The target is the phosphorelay protein LuxU from Vibrio.

Target sequence: MKAVVNTDKIDELSRDIGEENLPMLFSIFIGELVDYAEALANGPTEQSEAEEQLKAISHSLKSSAASFGAERLCEFATRLDARYKTGEPINTDENRETMITCLHITKDEFIKLTE

Starting nanobody (VHH), numbered sequentially along the chain: QVQLQESGGGLVQAGGSLRLSCTTSGFTSIIVNVSWFRQAPGEEREFVGRINLLIGTTRYADSVKGRFTISRDNAKNTFYLQMNSLKTEDTAVYYCAARPISRRPSYWGQGTQVTVSS

All structures and binding effects described here come from computation, not from experiment.

## Mutant 1: I30L

Binder residue I30, in CDR1, lies against target I10, D11 and S14 and forms a backbone hydrogen bond with D11. With I30L, predicted affinity falls, and the starting design remains the incumbent. The mutant cannot be placed reliably on the target. Leucine matches isoleucine in size and hydrophobicity, so side-chain shape probably matters here.

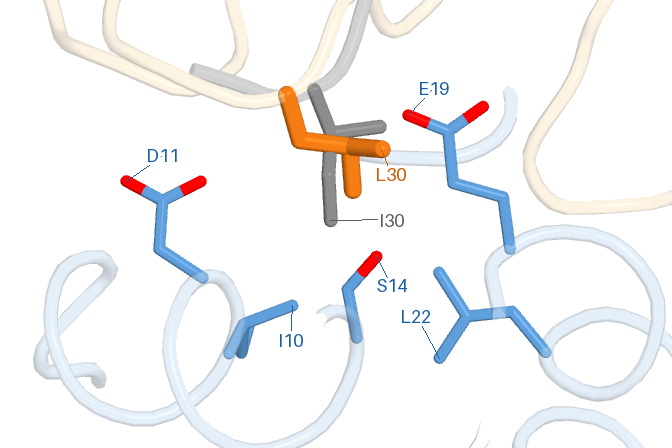
I30L beside target I10, D11, S14, E19 and L22, with the old side chain gray, the new one orange and target residues blue. Throughout, dashed lines are the polar contacts of just the one model drawn; the text counts only contacts that most of the models share.

## Mutant 2: V32I

V32I adds a carbon to a CDR1 side chain that rests on target T114. The modelled interface deteriorates, and the substitution is dropped. No dependable binding geometry emerges, possibly because there is little room for the longer branch.

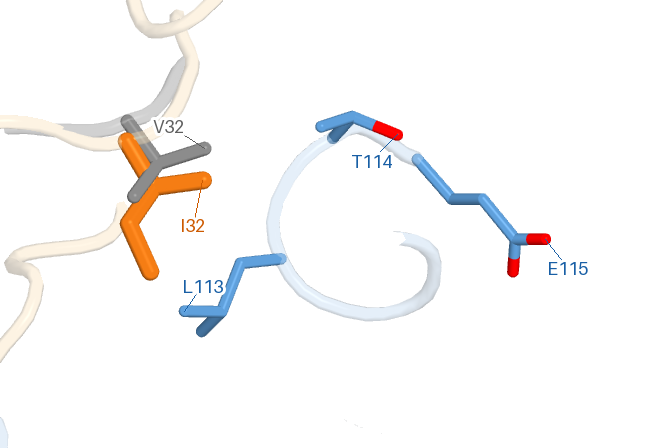
V32I with target L113, T114 and E115.

## Mutant 3: N52K+S102Q

In CDR2, N52 hydrogen-bonds to the backbone of target T114, while S102 in CDR3 only grazes target T7. Predicted affinity rises with N52K+S102Q, which becomes the incumbent.

The longer Q102 reaches target T7, D8 and D11 with hydrogen bonds. K52 makes only marginal contact with target T114 and E115, and binder V32 no longer rests on T114. The gain could come from the new hydrogen bonds or from a positive charge near the target's acidic C-terminus, and this mutant does not separate them.

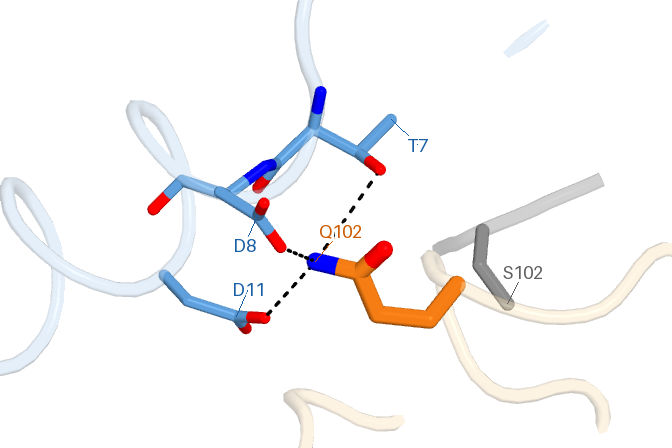
S102Q with target T7, D8 and D11.

## Mutant 4: I55Y+I101L

This pair alters I55 in CDR2, which sits against target T114, and I101 in CDR3, which touches target T7 and I10. Predicted affinity falls sharply, so both isoleucines stay. The mutant has no well-defined position on the target. Tyrosine may be too bulky, or leucine may fit the helix surface poorly, but neither can be blamed individually.

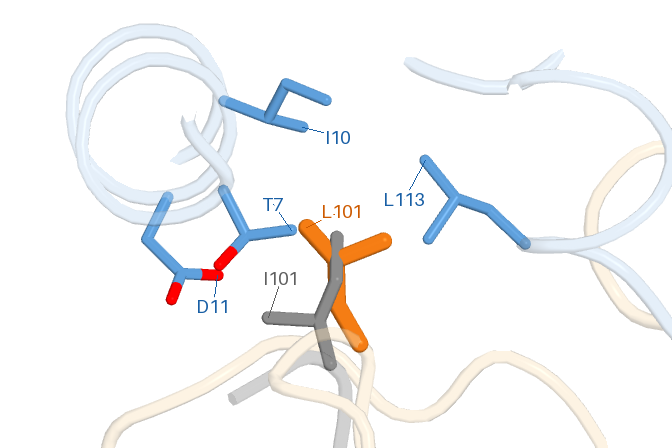
I101L with target T7, I10, D11 and L113.

## Mutant 5: L54S+I101S

L54S+I101S puts serine in place of CDR2 L54, which covers target L22, F26, L113 and T114, and CDR3 I101, which meets target T7 and I10. The modelled interface deteriorates severely, and the incumbent stands. No reliable complex is predicted. Small polar side chains would plausibly leave both nonpolar patches uncovered, although the share of each in the loss is unknown.

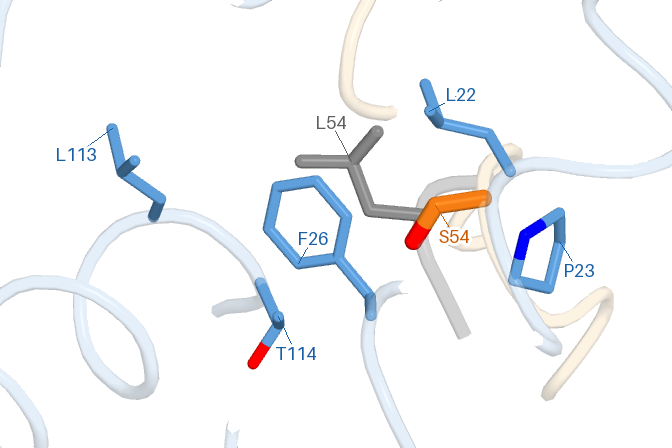
L54S laid onto the incumbent's pose, with target L22, P23, F26, L113 and T114.

## Mutant 6: L54D+I55H

Adjacent CDR2 residues change in L54D+I55H: L54 on the target patch around L22, F26 and L113, and I55 against target T114. The result is a large fall in predicted affinity, and neither substitution is kept. The binder's placement becomes uncertain. Burying a charged aspartate among hydrophobic residues is likely to be costly, and the more polar histidine may add to the loss.

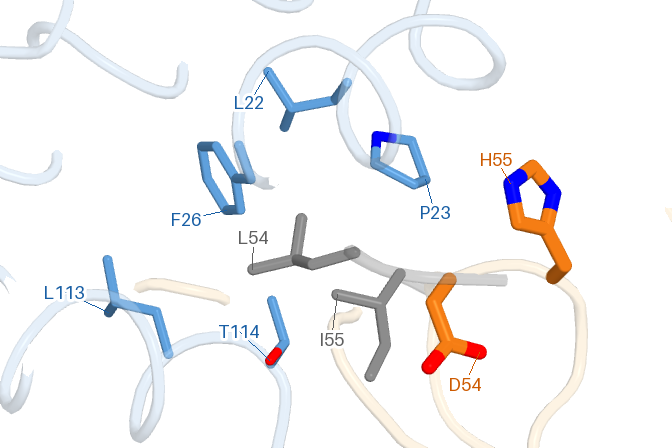
L54D+I55H with target L22, P23, F26, L113 and T114.

## Mutant 7: I30V+R104Y

In the incumbent, I30 contacts target I10 and S14 and has its backbone hydrogen bond with D11, whereas R104 in CDR3 has no persistent partner on the target. Predicted affinity is essentially unchanged by I30V+R104Y, and the incumbent is retained.

V30 keeps the backbone bond and leans on target L22 instead of I10 and S14. Y104 also fails to engage the target. The exchange of contacts at position 30 may therefore be roughly even.

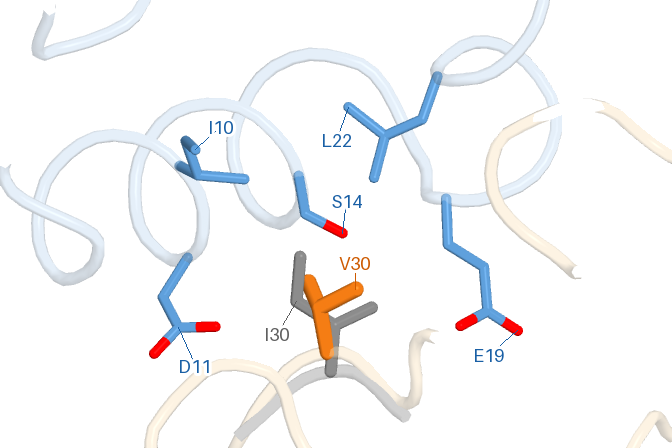
I30V with target I10, D11, S14, E19 and L22.

## Mutant 8: L54V

L54V shortens the CDR2 side chain lying on target L22, F26, L113 and T114 while keeping it hydrophobic. Predicted affinity falls steeply, and leucine stays. The mutant yields no trustworthy bound structure. Because this is a single substitution, the loss belongs to position 54. Hydrophobicity alone appears insufficient, and the patch probably needs the reach and shape of leucine.

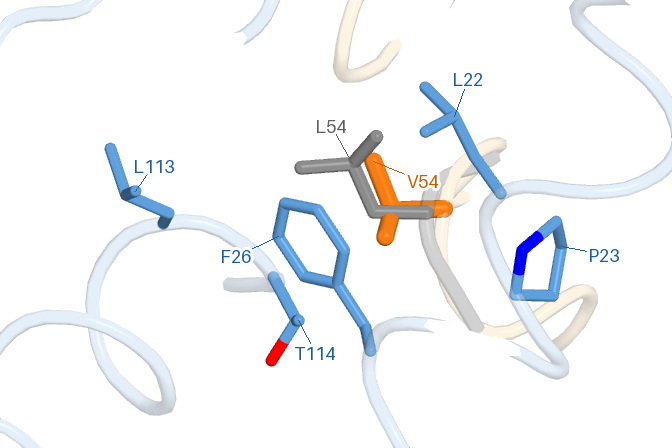
L54V with target L22, P23, F26, L113 and T114.

## Mutant 9: L53S

L53S replaces a CDR2 leucine that only brushes target P23. The modelled interface deteriorates greatly, and the mutant is set aside. S53 makes no lasting contact with the target, but so small a change in contacts does not explain the loss. L53 may instead support the loop conformation that presents binder L54 and I55.

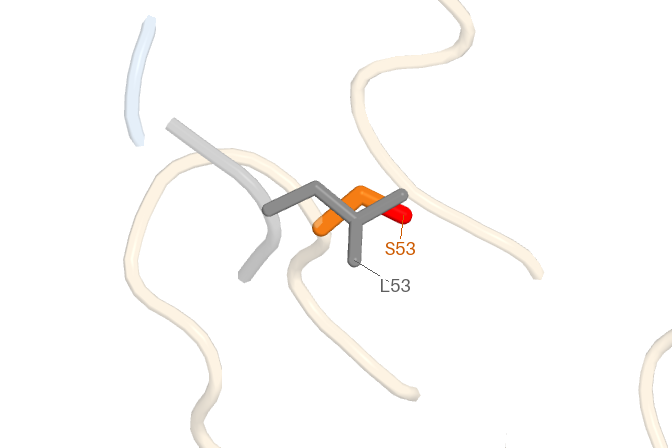
L53S, with no target residue close enough to be drawn.

## Mutant 10: Q102S+S106L

Q102S restores the original serine in place of the glutamine bonded to target T7, D8 and D11, while S106L changes a CDR3 residue with no stable target contact. Predicted affinity holds about level, and the incumbent keeps Q102 and S106.

S102 again only skims T7, and L106 finds no partner. Unless L106 compensates indirectly, the glutamine's hydrogen bonds seem to add little, perhaps because water satisfies the same groups. This hints that K52 contributes to the gain in mutant 3, without proving it.

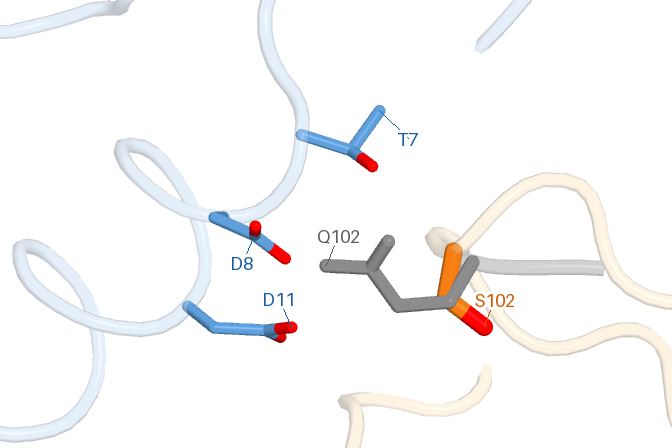
Q102S with target T7, D8 and D11.

## Mutant 11: S29K+N33G

S29K+N33G affects CDR1, where S29 hydrogen-bonds to target D11 and N33 to the backbone of target E115. A large fall in predicted affinity follows, and both substitutions are discarded. The bound arrangement is too uncertain to assign contacts. Glycine removes the bonding amide and may loosen the loop, while lysine may fit poorly despite its favorable charge. Either could be responsible.

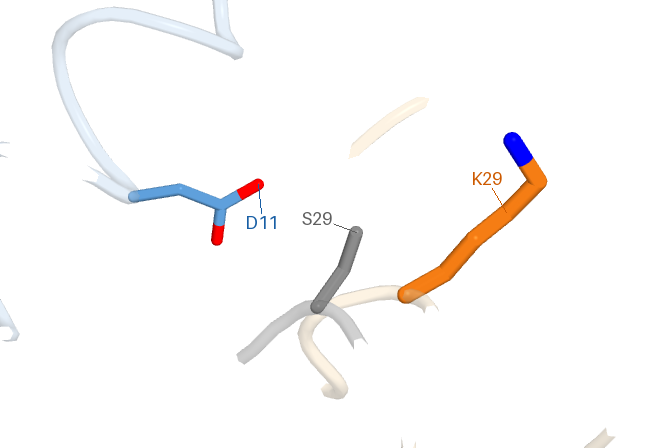
S29K laid onto the incumbent's pose, with target D11.

## Mutant 12: Q102H

Q102H exchanges the CDR3 amide that bonds to target T7, D8 and D11 for an imidazole ring. The modelled interface is neither better nor worse, so glutamine remains. H102 hydrogen-bonds to T7 and D11 and lies against T7 and D8, while binder S29 loses its bond to D11. Together with mutant 10, this suggests that position 102 accepts a range of polar side chains.

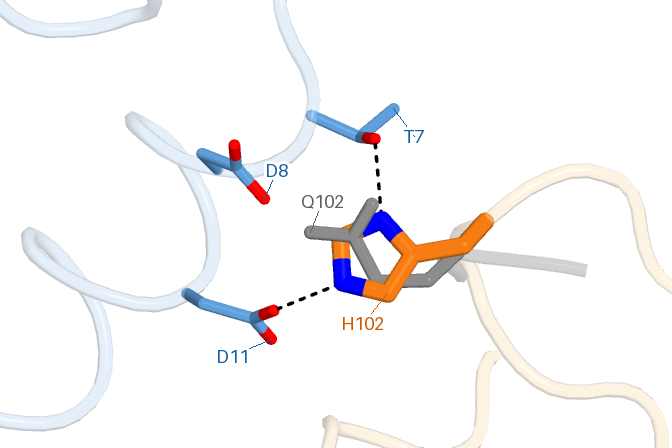
Q102H with target T7, D8 and D11.

## Mutant 13: K52V

K52V replaces the CDR2 lysine that lightly touches target T114 and E115. Predicted affinity falls by a wide margin, and K52 is preserved. No convincing complex forms in the prediction. The lysine's sparse contacts do not account for the effect, but valine offers neither its charge nor the hydrogen bonding of the original asparagine. The site near the target's C-terminus probably favors a polar side chain.

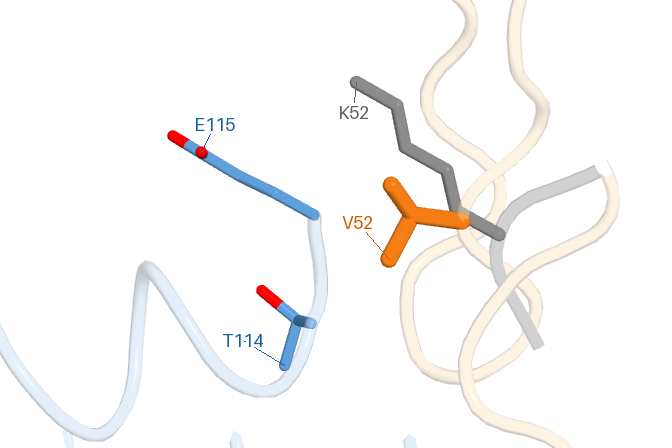
K52V with target T114 and E115.

## Mutant 14: R50L+R104S

R50L+R104S removes two binder arginines: R50 in CDR2, in glancing contact with target E115, and R104 in CDR3, which has no regular contact. The modelled interface deteriorates sharply, leaving the incumbent in place. Neither new residue engages the target steadily. Losing two positive charges may weaken longer-range attraction to this acidic protein, although the contacts cannot confirm that or divide the effect.

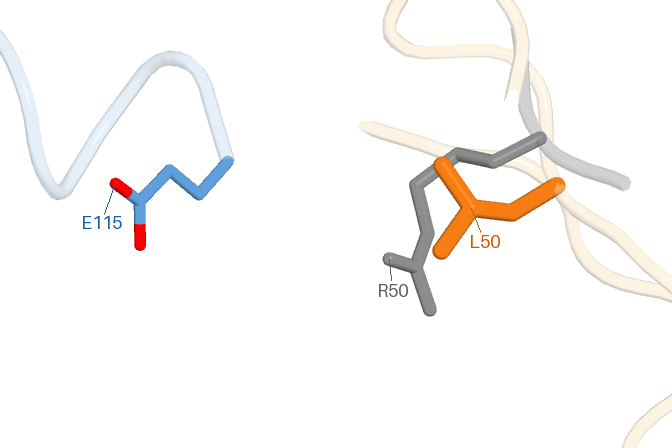
R50L with target E115.

## Mutant 15: R50K

R50K changes the shape of the CDR2 side chain at the fringe of target E115 but conserves its charge. Predicted affinity rises, and this mutant becomes the incumbent. K50 hydrogen-bonds to the backbone of E115, although a salt bridge between binder framework K76 and target E20 disappears. The compact ammonium group of lysine probably fits the end of the target chain better than the broad guanidinium of arginine.

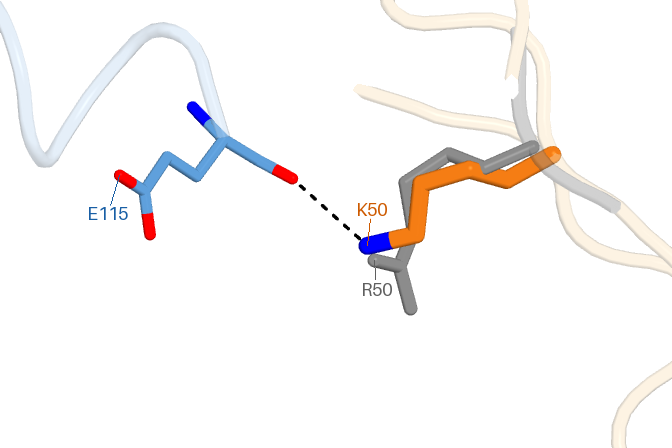
R50K with target E115.

## Mutant 16: I30F

I30F introduces an aromatic ring in CDR1, where I30 now touches target I10, S14 and L22 and retains its backbone bond with D11. The modelled interface improves, and the substitution is carried forward.

F30 keeps the backbone bond and extends across target S14, E19, L22 and P23, giving up I10. Binder K52 now lies against target E115 and forms a salt bridge with it. Binder I101 trades target T7 for D11, and S29 loses its bond to D11. The flat ring plausibly covers surface that isoleucine, leucine and valine cannot, and the accompanying adjustments may also help.

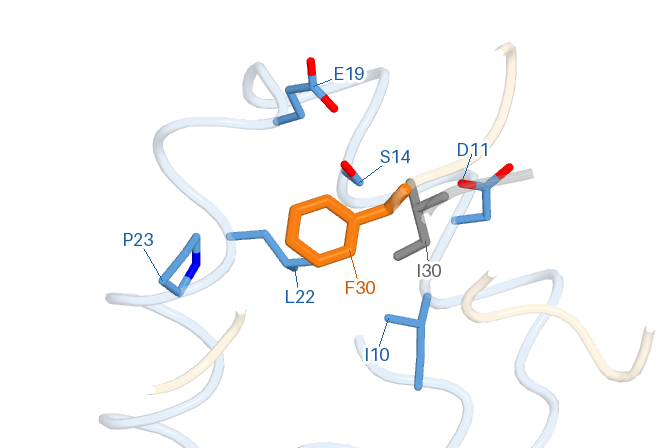
I30F with target I10, D11, S14, E19, L22 and P23.

## The resulting design

The best design carries I30F+R50K+N52K+S102Q. Its predicted affinity is far above that of the starting nanobody, and its interface is modelled with confidence.

Final sequence: QVQLQESGGGLVQAGGSLRLSCTTSGFTSFIVNVSWFRQAPGEEREFVGKIKLLIGTTRYADSVKGRFTISRDNAKNTFYLQMNSLKTEDTAVYYCAARPIQRRPSYWGQGTQVTVSS

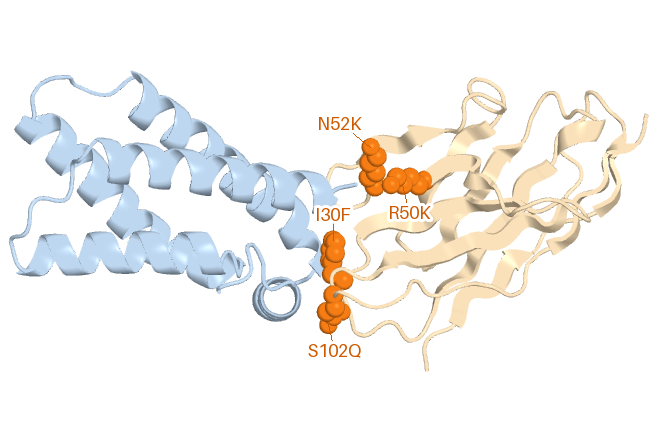
The final complex, with the target pale blue, the binder pale orange and side chains that differ from the start as orange spheres.

## What LuxU favors in a binder

The predictions favor closely fitted hydrophobic side chains against the target's helices. Binder L54 covers target L22, F26 and T114, and an aromatic residue at 30 spans target S14, E19, L22 and P23. Binder I55 and I101 add nonpolar contact, although neither is varied alone, and L53 matters despite scarcely reaching the target.

Near the target's C-terminus, the predictions favor positive charges and hydrogen-bond donors. Lysines at binder 50 and 52 engage target E115 alongside N33, while binder R99 bonds to the backbone of target L113 and R103 pairs with target E109. Position 102 tolerates glutamine, histidine and apparently serine.

The substitutions to avoid are shortening L54, replacing L53 with serine, and placing valine at 52, leucine at 30 or isoleucine at 32. Paired changes that remove both arginines at 50 and 104, or both hydrogen-bonding residues at 29 and 33, also lower predicted affinity greatly.